Binder substitutions against a bacterial YcgL domain-containing protein

An arginine on one strand of the target, a bacterial YcgL domain-containing protein, meets the starting 84-residue minibinder in three ways: by backbone hydrogen bonding, by packing and by salt bridges. All structures and binding outcomes here come from computation, and none has been measured.

Target sequence: MLSDVYYLVRSKTDGRYLTARPNSEDLGYILLFRENFDALSYLNTHAAEVANRFAVESLPGSQISSLLKRWGFLGVAIVTDPLLPKVEFLQHG

Starting binder: MKIEVKLIELENDKGKYVRLEAFKPSEDAEDYELWIEEYKNKNDKEPSSPYILEGSREDMLDLLKSYAKSFAKIYGAKVIKEEN

Predicted complex (target, then binder):
């Protein structure tokens, strides 16, 4: 469980991770996918014509906390359904 | 003052309404925002599961366009308003 691998989406244009906020007052949450296929489905559905401008990166679950700290993200935005999409915000810490 | 870049509104024949707006929240902001707001009915007071994506102008516009196509397909919705 703690050794699971998760997937993130990064813009090739500016090197930034895709993030989301549940409201205008929060800091950003990094989009997180449980499977590589979910990240690809999200991109092919919601960024189809420009999917090549984004890269899917893997991240060991044990490294989530340090990545959030390094980039200043408030937590993770888990994409539970990449097609709708459905997103669940979980604050870290 | 926000600098609006693009707005797309969609609606289906069952009252589902979606508002997608990309803008720079102020002249000094570093990021553009893409607001994704779904309403079960257009007259609802608040959207059901709103969220905001952040990034470059190019990325937010590209995502807005793709989201519009996705929501049109998912809900059988038509674009009822589009502003640049």
């Amino acid at each position: 469980m703690l050794s699971d691998v998760y997937y993130l989406v990064r813009s090739k244009t500016d090197g930034r991770y895709l993030t989301a906020r549940p409201n205008s007052e929060d800091l950003g949450y990094i989009l997180l996918f449980r499977e590589n296929f979910d990240a690809l489905s999200y991109l092919n559905t919601h960024a189809a014509e420009v999917a090549n401008r984004f890269a899917v990166e893997s991240l060991p679950g044990s490294q989530i906390s340090s990545l959030l700290k390094r980039w200043g993200f408030l937590g993770v935005a888990i994409v539970t359904d990449p097609l709708l999409p459905k997103v669940e915000f979980l604050q870290h810490g | 003052m926000k600098i609006e870049v693009k707005l797309i509104e969609l609606e289906n024949d069952k009252g589902k309404y979606v508002r997608l707006e990309a803008f720079k929240p102020s002249e000094d902001a570093e990021d553009y925002e893409l607001w994704i707001e779904e309403y079960k009915n257009k007259n609802d007071k608040e959207p059901s599961s709103p969220y905001i994506l952040e990034g470059s102008r190019e990325d937010m516009l590209d995502l807005l366009k793709s989201y519009a196509k996705s929501f049109a397909k998912i809900y059988g919705a038509k674009v009822i308003k589009e502003e640049n």

That arginine is R21. The binder's fourth strand pairs with the target backbone there and at T19, while the binder's helix lies along the target surface from Y42 to F54. Each trial is compared with the parent, meaning the best design so far.

Trial 1. E to I at position 54, in the binder's fourth strand, is predicted to be advantageous. Glutamate offers a hydrogen bond to target T19 and a salt bridge to R21. Isoleucine gives up both, keeps the backbone pairing and rests against A20 and R21. Its branched, nonpolar side chain probably suits both the strand and this surface. I54 is carried forward.

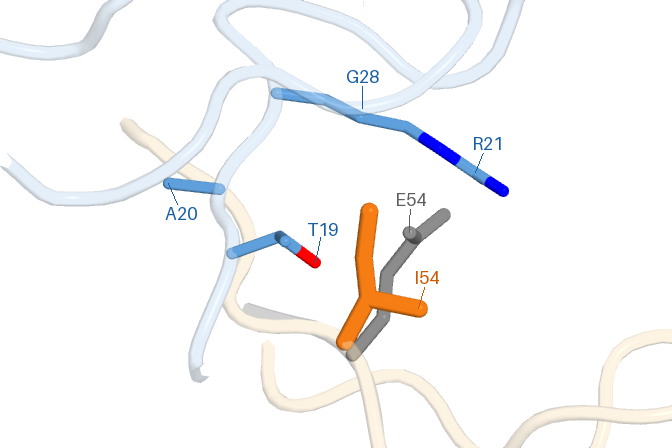
E to I at position 54, with the old side chain gray, the new one orange and target T19, A20 and R21 blue. Throughout, dashed lines are the polar contacts of just the one model drawn; only those that persist from model to model count as bonds in the text.

Trial 2. Y to F at position 67, in the helix, is predicted to be tolerated, with no clear gain. The ring stays against target H46 but loses its hydrogen bond to Y42, which bonds to binder Y51 instead. The exchange may roughly balance. The parent keeps Y67.

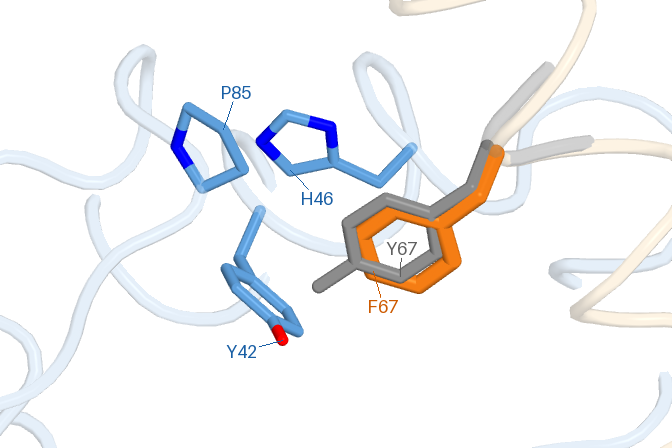
Y to F at position 67, beside target Y42, H46 and P85.

Trial 3. D to Q at position 59, in the helix, is predicted to be severely damaging. Aspartate hydrogen-bonds to target S11 and T13 and touches F54. The variant cannot be placed reliably, so we can only infer that a longer, neutral side chain fits these hydroxyls poorly. D59 stays.

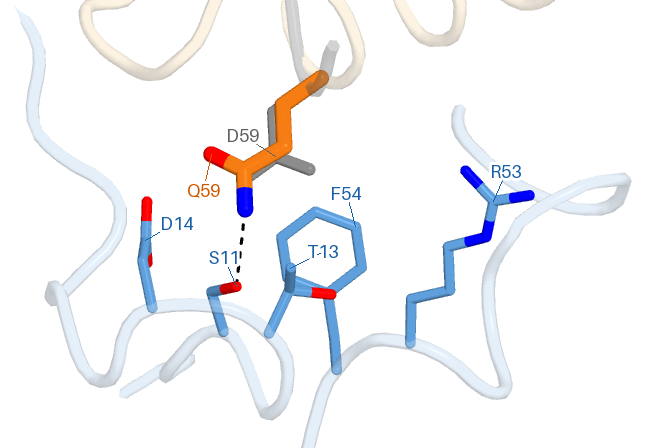
D to Q at position 59, with target S11, T13, D14, R53 and F54.

Trial 4. S to H at position 56 comes out level with the parent in the prediction. This loop serine only grazes target T13 and D14. Histidine leans on T13, but the added contact appears to be worth little, and serine remains.

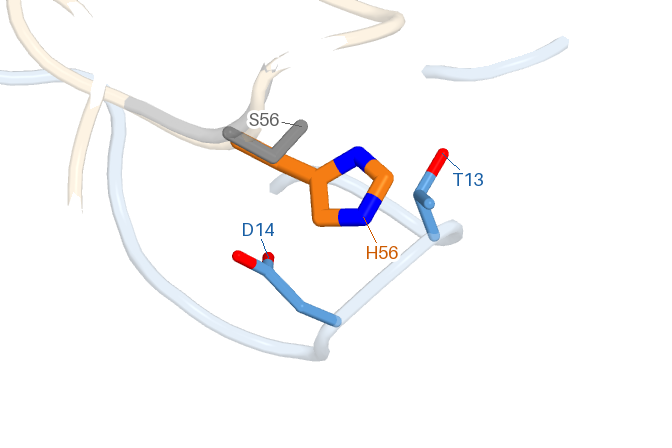
S to H at position 56, near target T13 and D14.

Trial 5. I to Y at position 54 is predicted to destabilize the complex greatly. No dependable arrangement emerges for the variant. A plausible reading is that the space beside target A20 and R21 accepts isoleucine or flexible glutamate but not a large, rigid ring. I54 is retained.

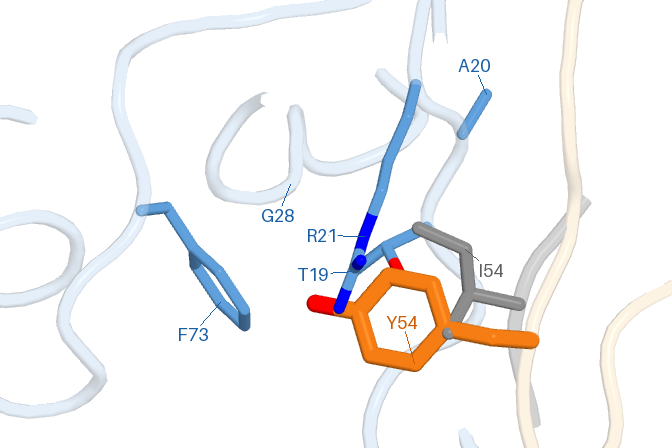
I to Y at position 54, with target T19, A20, R21 and F73.

Trial 6. S to R at position 56 comes out behind in the prediction. Like histidine, arginine reaches target T13, but this time binder D59 loses its hydrogen bond to that threonine. The long side chain may disturb a more valuable neighboring contact. The parent is unchanged.

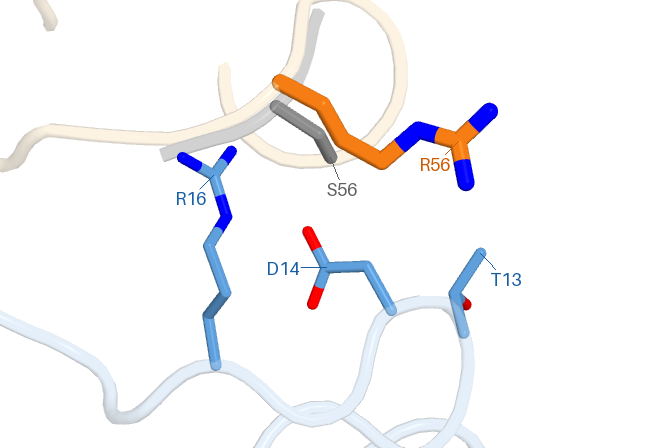
S to R at position 56, near target T13, D14 and R16.

Trial 7. P to G at position 50, early in the fourth strand, is predicted to stabilize the complex greatly. Proline hardly reaches the target and has no backbone NH to donate. Glycine forms a backbone hydrogen bond with target P85, while binder E38 and Y51 gain contacts with P85 and K86, respectively. Closer pairing with this target loop probably explains the gain. G50 joins the parent.

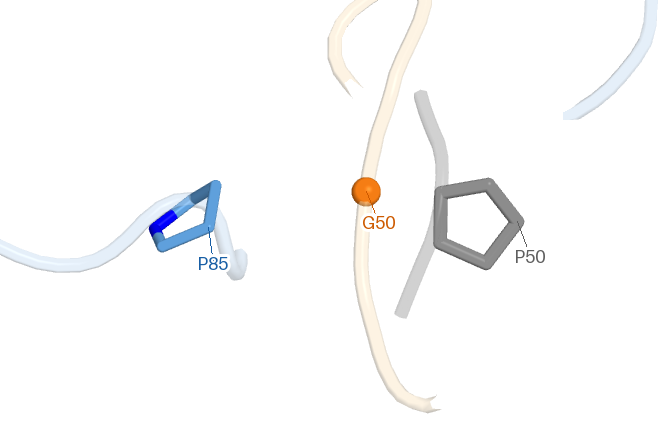
P to G at position 50, beside target P85.

Trial 8. G to E at position 55, in the same strand, comes out far behind in the prediction. Glycine merely brushes target R16, whereas glutamate puts a negative charge near D14. Binder G50 also loses its bond to target P85, suggesting that repulsion or added bulk shifts the strand. G55 stays.

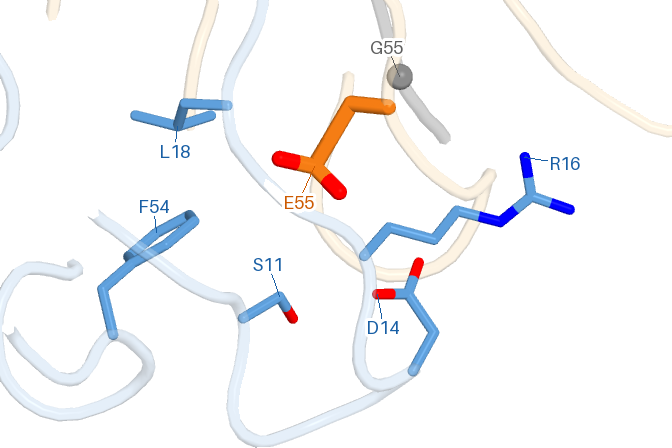
G to E at position 55, with target D14, R16 and L18.

Trial 9. Y to Q at position 51, D to W at position 62 and I to L at position 74 are together predicted to be severely damaging. Strand residue Y51 touches target A20, P85, K86 and V87, while glutamine keeps only P85. In the helix, W62 lies against target V50 and R53, but the salt bridges from binder D62 and E58 to R53 disappear. Binder L74 retains little contact with target L83. Any of these losses could contribute, and none of the substitutions is kept.

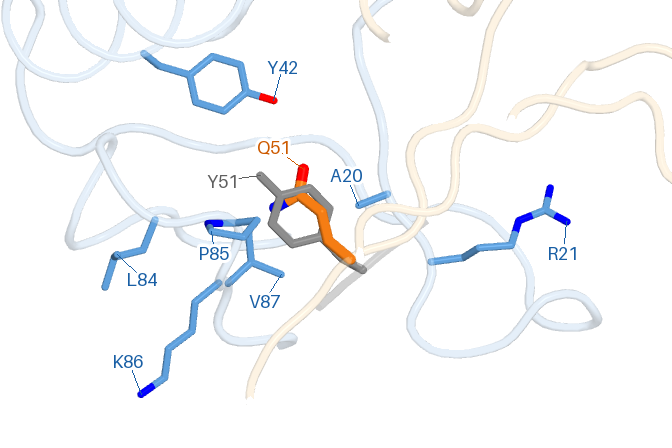
Y to Q at position 51, with target A20, P85, K86 and V87.

Trial 10. Y to S at position 67 comes out ahead in the prediction. Serine hydrogen-bonds to target H46 and leaves Y42, which again bonds to binder Y51. Removing this tyrosine made no difference in trial 2, so it may become an obstacle only once binder G50 engages the nearby target loop. S67 is carried forward.

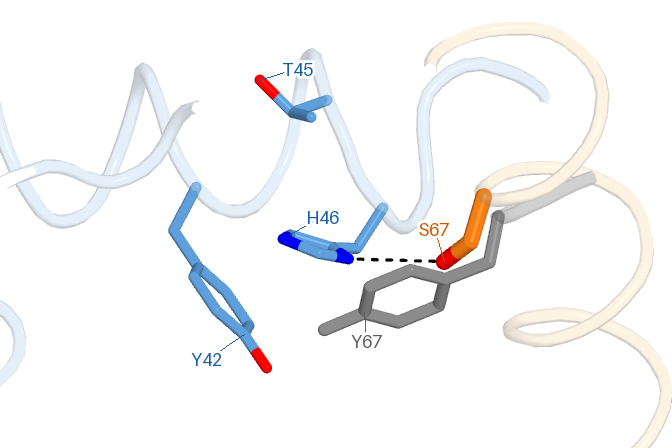
Y to S at position 67, beside target Y42, T45 and H46.

Trial 11. G to V at position 50, I to W at position 52 and D to A at position 59 are jointly predicted to destabilize the complex greatly. In the parent, these positions hydrogen-bond to target P85, R21 and the S11/T13 pair, respectively. The variant has no trustworthy modelled placement, and the three effects cannot be separated. The parent stands.

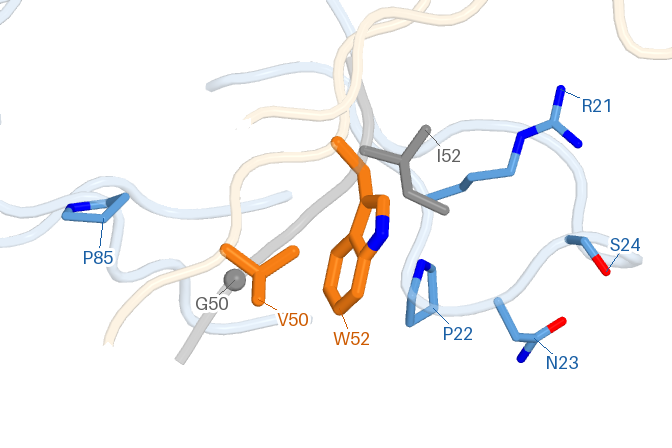
G to V at position 50 and I to W at position 52, with target R21, N23, S24 and P85.

Trial 12. M to G at position 1, L to A at position 64 and S to F at position 67 are predicted to be advantageous as a set. Phenylalanine trades serine's hydrogen bond for packing against target Y42 and H46, and binder S66 gains bonds to the target backbone from H46 to A48. Positions 1 and 64 have no lasting target contact but could act through the binder's fold, so F67 cannot take sole credit. All three enter the parent.

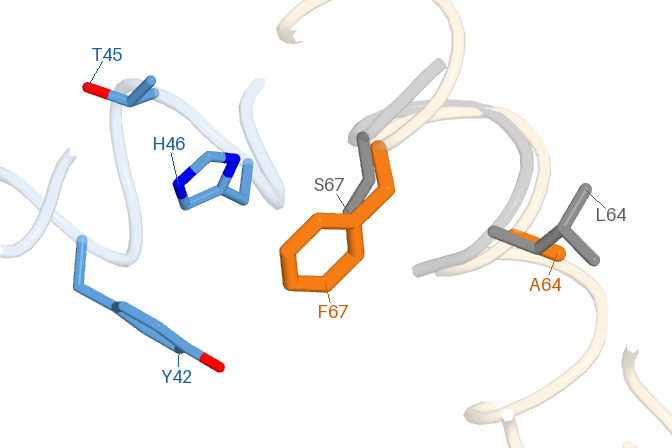
S to F at position 67 and L to A at position 64, with target Y42, T45 and H46.

Trial 13. Y to F at position 51 comes out far behind in the prediction. The ring still contacts target P85, K86, V87 and F89, but the hydrogen bond to Y42 is gone. Since only the hydroxyl is removed, that bond is the likely reason tyrosine is favored. Y51 remains.

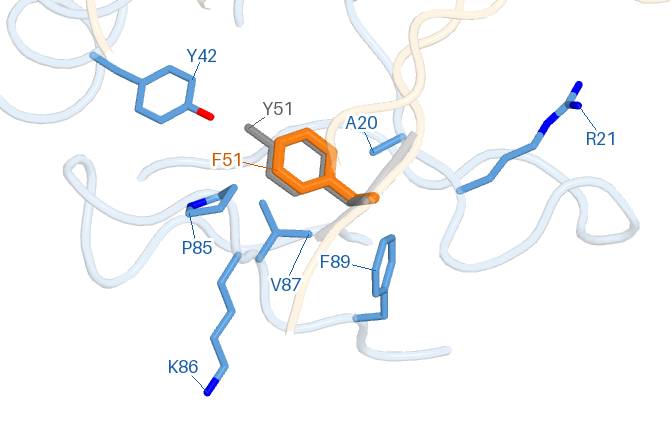
Y to F at position 51, among target Y42, P85, K86, V87 and F89.

Trial 14. S to R at position 49, in the fourth strand, is predicted to be damaging. Serine bonds to the backbone of target P85, and arginine reaches L84 as well. However, binder G50 loses its own bond to P85, and binder E38 and Y51 lose packing against that loop. The extra reach seems to cost more than it brings, and S49 stays.

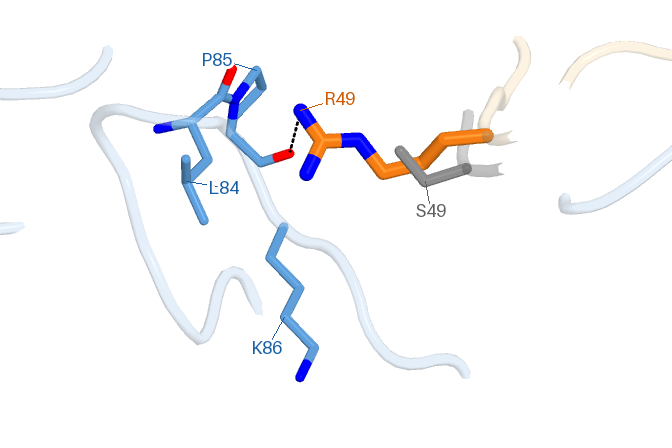
S to R at position 49, beside target L84, P85 and K86.

Trial 15. F to Y at position 67 is predicted to destabilize the complex greatly. Tyrosine adds a hydrogen bond to target Y42 and touches P85, while binder E38, S49 and G50 each lose a contact with that proline. As trial 10 suggests, tyrosine here may interfere with the pairing between binder strand and target loop. F67 is retained.

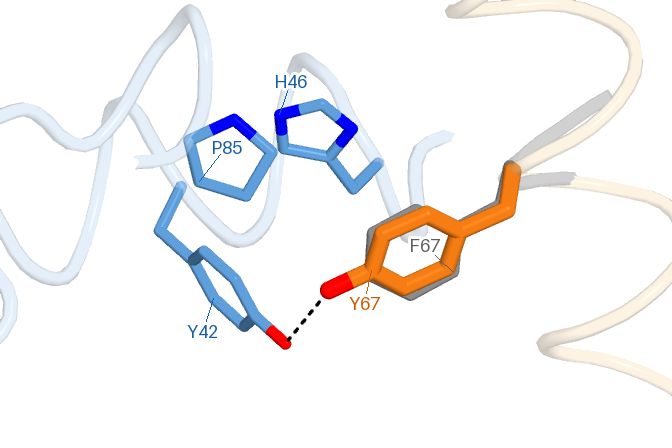
F to Y at position 67, with target Y42, H46 and P85.

Trial 16. L to T at position 53, in the fourth strand, is predicted to be tolerated, ranking about level with the parent. Packing against target L31 gives way to a hydrogen bond with the backbone of T19. Gains and losses elsewhere appear to cancel, and L53 stays.

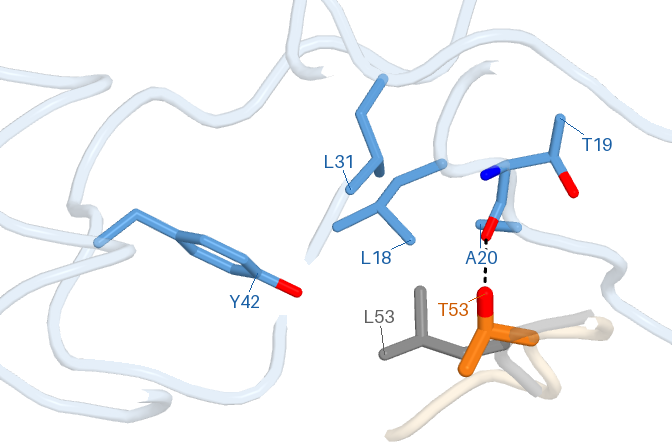
L to T at position 53, near target T19, A20 and L31.

The best design of the series comes from trial 12 and is far ahead of the start in the prediction. It differs from the start by G1, G50, I54, A64 and F67.

Final binder: GKIEVKLIELENDKGKYVRLEAFKPSEDAEDYELWIEEYKNKNDKEPSSGYILIGSREDMLDLAKSFAKSFAKIYGAKVIKEEN

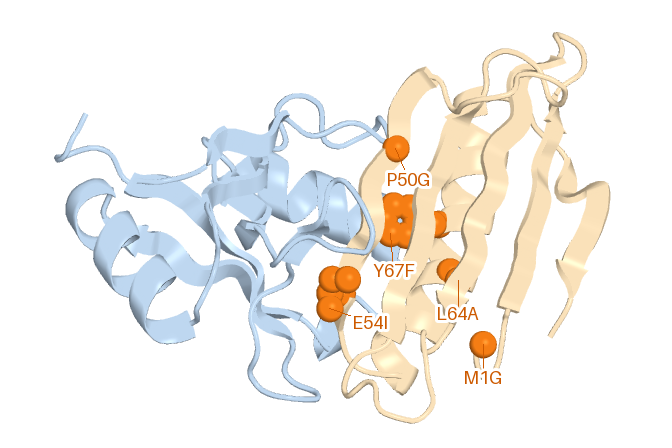
The whole final complex, with the target pale blue, the binder pale orange and side chains that differ from the start as orange spheres.

For this target, the predictions favor a binder strand that pairs with the backbone of T19, R21 and P85. Along it, they prefer serine at 49, glycine at 50, tyrosine at 51 to reach target Y42, and compact, nonpolar isoleucine at 54. Position 53 accepts leucine or threonine. On the helix, they favor aspartate at 59 facing target S11 and T13. The best design also has acidic residues at 58 and 62 facing target R53, and phenylalanine at 67 against target Y42 and H46, although its advantage over serine is never isolated.

The predictions disfavor proline at 50, tyrosine at 54, glutamate at 55, arginine at 49 or 56 and, once G50 is present, tyrosine at 67. Above all, they suggest avoiding a new side-chain contact that comes at the price of the backbone hydrogen bond to target P85.